Fitting a minibinder to a phosphodiester glycosidase domain

The surface this binder covers is an exposed strand and its neighboring loops on a phosphodiester glycosidase domain-containing protein from Alphaproteobacteria. The 94-residue binder meets it with three strands, a helix and a tail. Every structure and binding change here is computed, not measured.

Target: MKIYILILALWFTPVWSAECKDFRFRETSFTACTAKLPKDDIRLFLHDKTGKNFGQFQKLGNFLNQQGLDIVFATNGGMYHADRSPVGMYVENFSEFSPLITIEGPGNFGLLPNGVFCFNKREFVILETRKFAQAGVHCQYATQSGPLLVINGKIHPKFIKGGPSKFIRSGVGVSTDGLETVFLISNEPVNFHHFASVFLDHLAINNALYLDGNISRLYSPKLNRLDFGFDIGPIVAVVAPAE

Starting binder: MRLTIHFKDSEGNHTHRMIQGKKGKPLSPEVKKKIMKLIDKIEDLLQLMEKASPEEQKLIKKLILDLIKEIEDILDEVGGIQVVIFTDDDDDDR

At the start, the binder's first strand pairs with target N224, L226 and F228, while its helix lies over target F228 and F230. Each step applies swaps to the best design so far. Swapped residues are always the binder's, and their partners are marked as the target's.

1. Hypothetically, would I39->Y/D88->M make predicted binding worse or better? Neither, so the starting design stays. In the helix, Y39 keeps target F228 and also reaches target L226. On the third strand, M88 adds packing on target I168 and P189 but cannot make aspartate's hydrogen bond to the I168 backbone. Gains and losses may cancel.

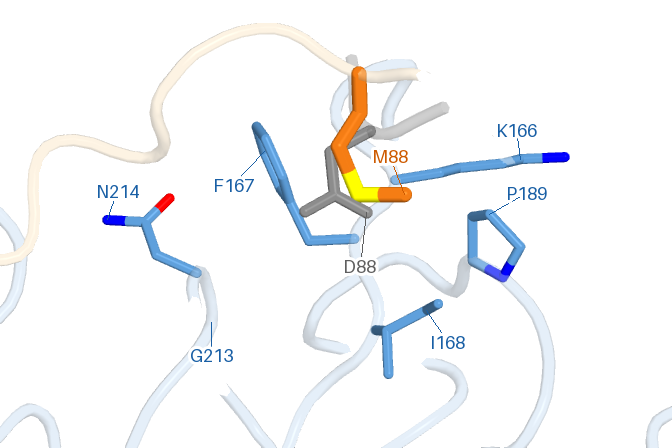
D88->M near target F167, I168 and P189, with the old side chain gray, the new one orange and target residues blue. Only one of the repeated predictions is pictured each time, with dashes for its possible hydrogen bonds; the text counts only contacts that most of the models share.

2. After R2->T/L3->E, is the binder predicted to bind more or less avidly? Much less, and the model cannot place it reliably. R2, on the first strand, forms a salt bridge with target D22 and packs on target R225. Threonine lacks its reach and charge, while E3 puts an acid where leucine grazes greasy target L226 and F228.

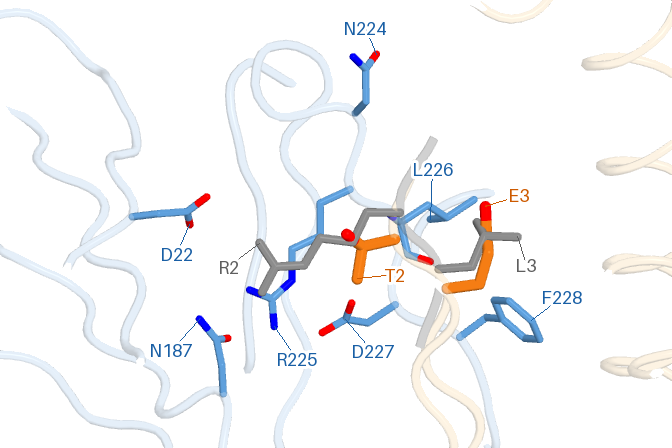
R2->T/L3->E beside target D22, R225, L226 and F228.

3. What does I42->E/D90->N do to predicted affinity? It lowers it. Helix position 42 still packs on target F228, but a carboxylate is probably a poor partner for that ring. In the tail, position 90 only brushes the target either way.

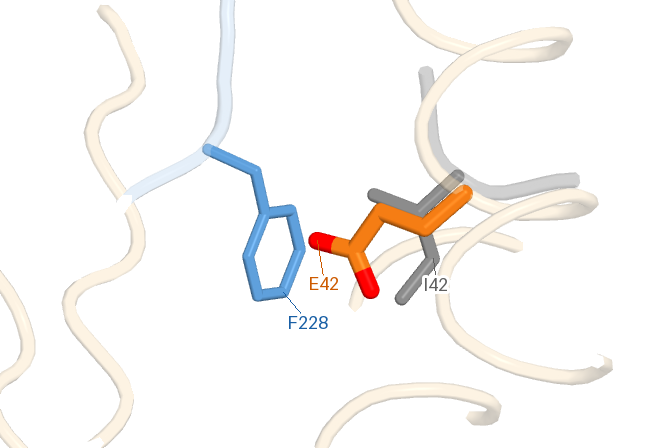
I42->E beside target F228.

4. True or false: E43->Q/F86->D would cost some predicted binding. True. Helix residue Q43 hydrogen-bonds to target Q56 and Q58 but lets go of target F228. On the third strand, D86 keeps target P189 and loses packing on target E188, a like charge. The new hydrogen bonds apparently do not cover the losses.

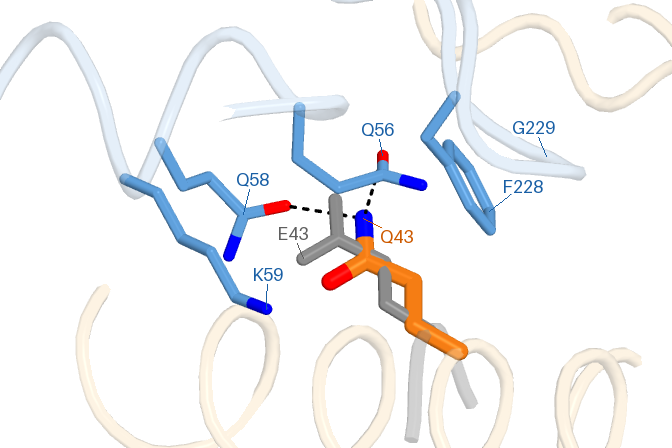
E43->Q among target Q56, Q58 and F228.

5. Does R2->K/L46->V leave the target more firmly held in the model? No, far less firmly, with no dependable pose. Lysine keeps the charge but may not reproduce arginine's links to target D22 and N187. Valine shortens the helix side chain resting on target G229 and F230. Either swap could be responsible.

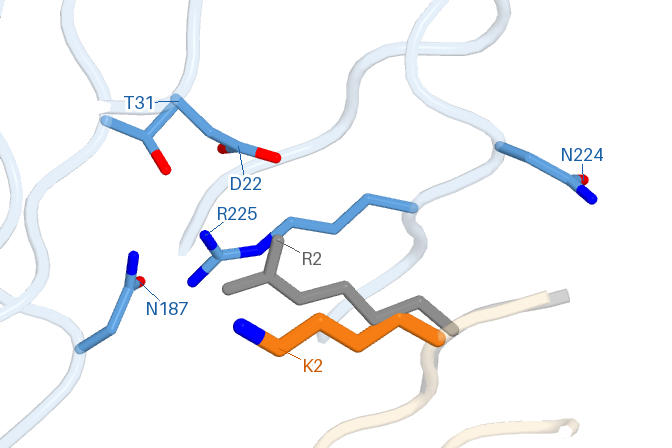
R2->K near target D22, N187 and R225.

6. Does L3->V/H6->R/H16->P/Q82->L affect predicted binding? It seems to: binding weakens drastically, leaving the pose uncertain. R6 brings charge to where histidine packs on target I215. P16 replaces a contact with target I168 and may disrupt the second strand. Positions 3 and 82 start with little or no target contact.

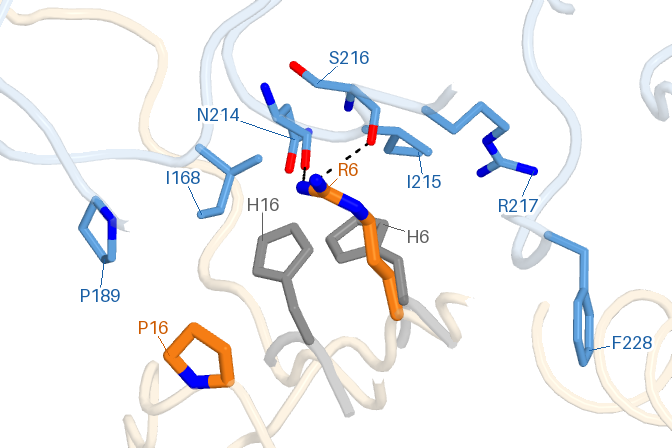
H6->R/H16->P near target I168, I215 and F228.

7. Would T4->S/I42->T make modelled binding worse or better? Neither, and the starting design stays. S4 loses the side-chain hydrogen bond to target D227 but keeps its backbone pairing with target F228. T42, branched like isoleucine, still packs on that ring. Small, uncharged replacements seem tolerable here.

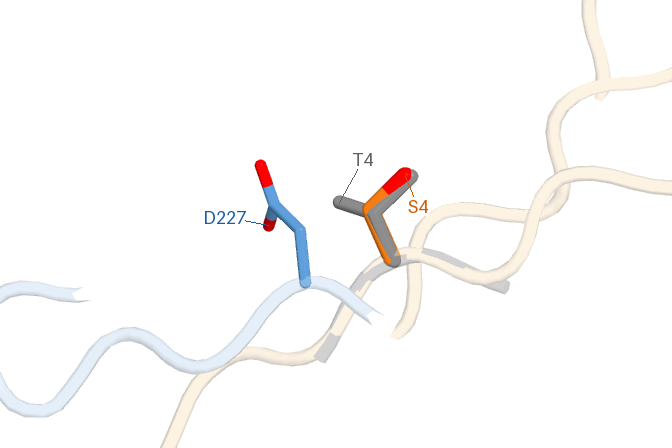
T4->S beside target D227.

8. After H6->R/K8->V/H16->P/M18->F, is predicted binding more or less avid? Much less, without a trustworthy pose. R6 and P16 recur from step 6, making them suspects. However, V8 also replaces a lysine lying on target F230, and F18 adds bulk near target N187.

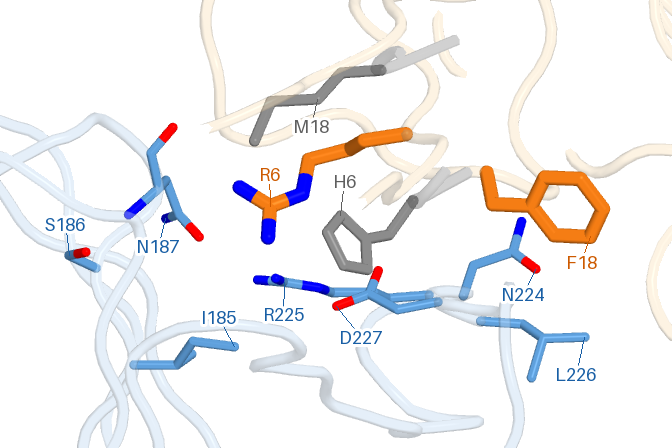
H6->R/M18->F laid onto the earlier pose, with target N187, R225 and D227.

9. What does H6->I/I42->H do to computed affinity? It lowers it sharply, and no convincing complex forms. Isoleucine's branching near the backbone might fit poorly beside target I215, or a polar ring at 42 might crowd target F228. With no contacts to inspect, both are guesses.

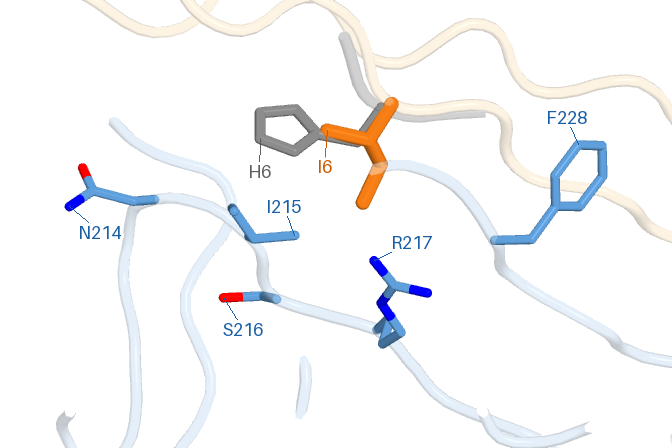
H6->I near target I215 and F228.

10. True or false: F86->Y/D93->R would cost predicted binding. False; it gains, and this becomes the best design so far. Y86 retains the ring packing on target E188 and P189. In the tail, R93 gives up a salt bridge to target R169 and packing on target F192, making a backbone hydrogen bond to target S165. Binder H14 gains a hydrogen bond to target N214, but the contacts do not clearly explain the improvement.

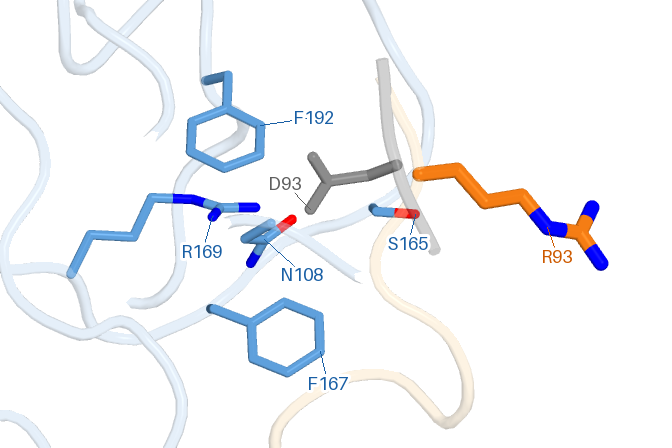
D93->R near target S165, R169 and F192.

11. Is the target predicted to be held more firmly after I39->T/L46->N/E50->Q/D88->Y? No, less firmly. T39 gains a hydrogen bond to target Q58, but N46 and Q50 lose their packing on target F230, and the salt bridge to target R84 disappears. Y88 reaches target P189 while dropping the hydrogen bond to target I168. Uncovering F230 plausibly contributes.

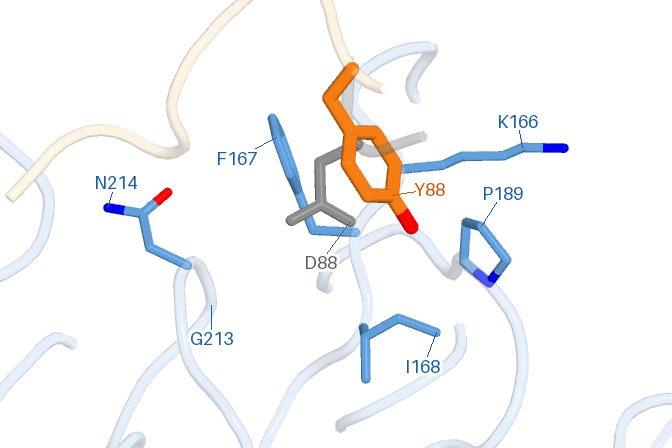
D88->Y near target F167, I168 and P189.

12. Does M18->A/L46->S affect modelled binding? It does: binding weakens greatly. On the second strand, A18 no longer reaches target N187. S46 still touches target F230 but leaves target G229. Both swaps trim side chains, probably loosening the fit.

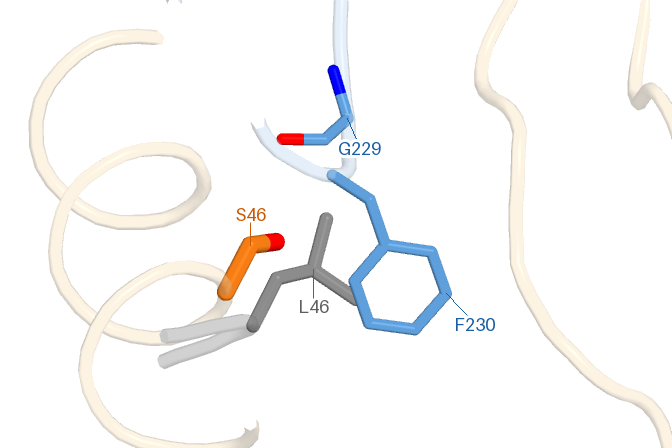
L46->S beside target G229 and F230.

13. Would H6->P/E43->Q make predicted binding worse or better? Far worse, with no reliable placement. Position 6 pairs with target F228 through the backbone, and proline has no amide hydrogen to donate. That is a likely cause, although Q43 also appears in the weaker design of step 4.

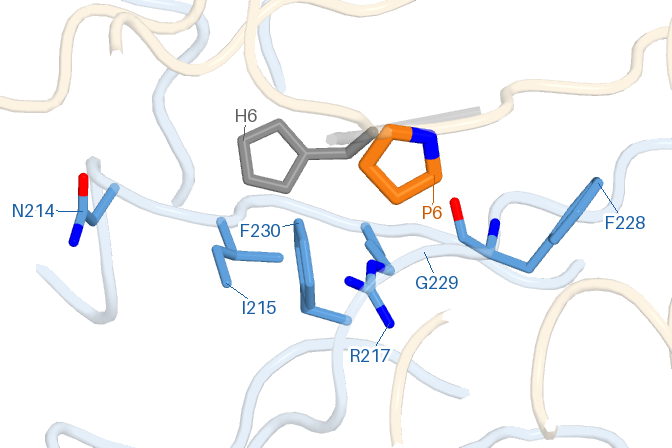
H6->P laid onto the earlier pose, near target I215, F228 and F230.

14. After H6->L/F7->Y/E43->I/D88->E, is binding expected to be more or less avid? Much more, and all four swaps carry forward. L6 keeps the backbone pairing and packs on target F230 as well as I215, while Y7 only skims F230. I43 meets target Q56 and F228 without glutamate's charge. E88 preserves the contacts with target F167 and I168. A better nonpolar fit is plausible, though no swap can claim the gain alone. Given step 9, shape may matter at position 6 too.

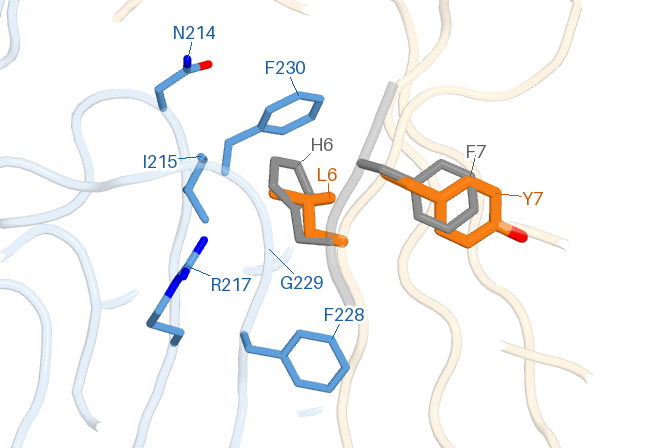
H6->L/F7->Y near target I215, F228 and F230.

15. What does T4->Y/Y86->N do to predicted affinity? It lowers it steeply. Y4 reaches target R225 but loses hydrogen bonds to target D227 and the L226 backbone. N86 loses target E188, as D86 did. Since serine is tolerated at 4, bulk there or the missing ring at 86 seems the likelier problem.

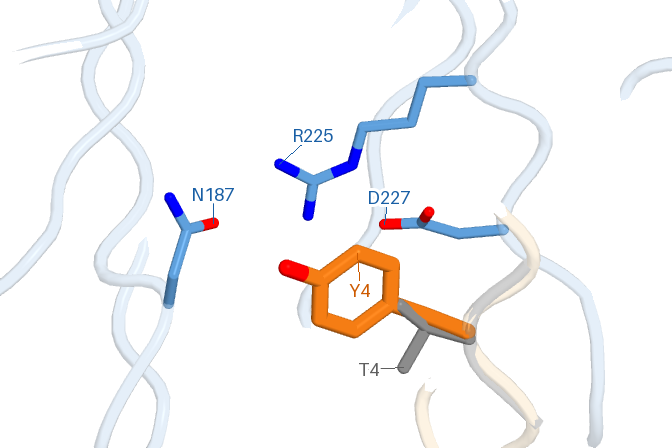
T4->Y near target R225 and D227.

16. True or false: D40->Y/R94->Q would cost computed binding. False; it is retained, and the step 14 design stays. Helix residue Y40 packs on target Q58, which aspartate only grazes by now. Terminal Q94 brushes target L111, K158 and their neighbors, where arginine has no stable contact. These touches seem to add little.

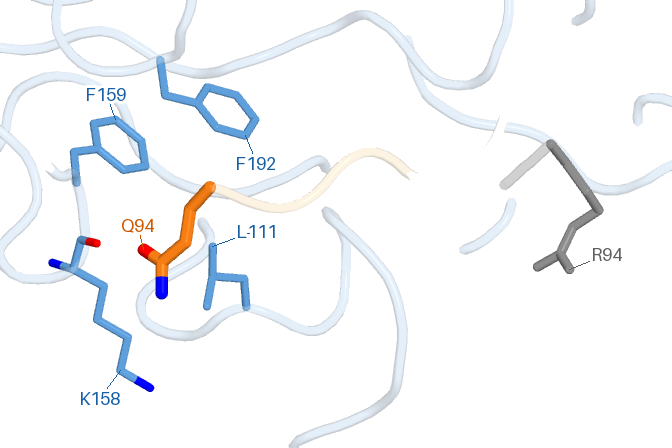
R94->Q near target L111, K158 and F192, with the old binder laid onto the new pose.

17. Does L46->F/R93->A give a firmer predicted hold? No, a weaker one. F46 still covers target G229 and F230, but binder E50 loses its packing on F230, perhaps displaced by the larger ring. A93 gives up only faint contacts with target G213 and N214.

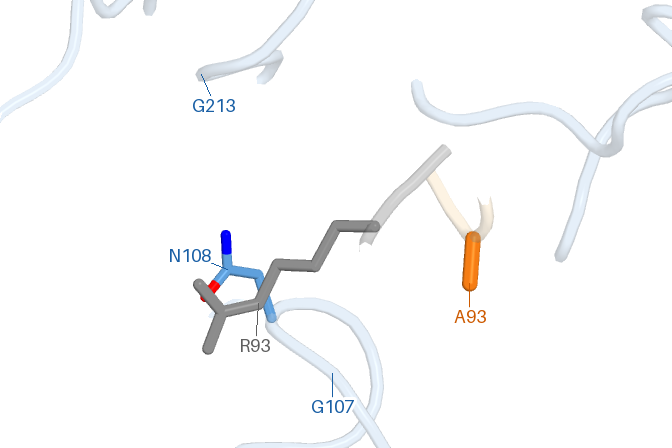
R93->A near target N108 and G213.

18. Does M18->Q/Q47->N affect predicted binding? It seems to: binding improves, and both swaps are kept. Q18 trades packing on target N187 for a hydrogen bond to its backbone. In the helix, the shorter N47 bonds to both the side chain and backbone of target D231. Binder H14 and H16 also engage target N214. These amides appear well matched to the polar rim.

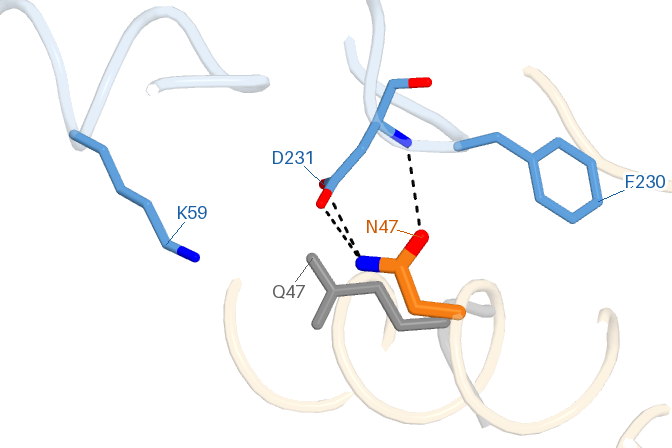
Q47->N near target F230 and D231.

The best design overall comes from step 18 and combines H6->L/F7->Y/M18->Q/E43->I/Q47->N/F86->Y/D88->E/D93->R. It is predicted to bind far better than the start, with a confidently modelled interface.

Final binder: MRLTILYKDSEGNHTHRQIQGKKGKPLSPEVKKKIMKLIDKIIDLLNLMEKASPEEQKLIKKLILDLIKEIEDILDEVGGIQVVIYTEDDDDRR

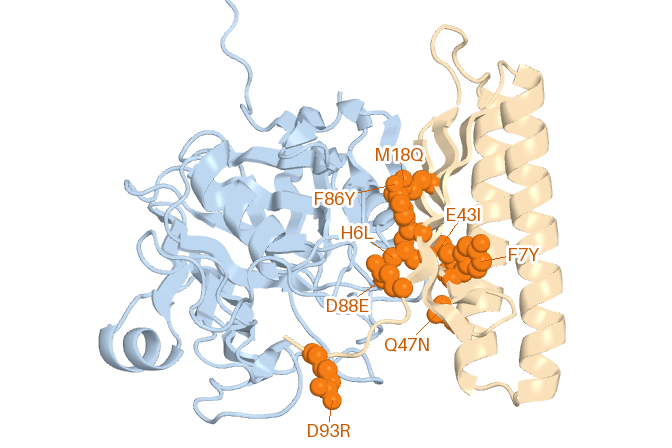
The final complex, with the target pale blue, the binder pale orange and side chains that differ from the start as orange spheres.

What does this target want? Swaps always come in groups here, so single-position preferences are inferences. The predictions favor a binder strand paired with target N224, L226 and F228, carrying arginine at 2 for target D22, a small residue at 4 and leucine at 6 for target I215. They favor nonpolar cover for target F228 and F230 from binder I39, I42, I43 and L46. Around the rim, they favor binder amides at 18 and 47, an aromatic ring at 86 over target P189, and glutamates at 50 and 88 for target R84 and the I168 backbone. They argue against proline in the binder's strands, bulk at 4, charge at 6 or 42, and either shrinking or enlarging L46.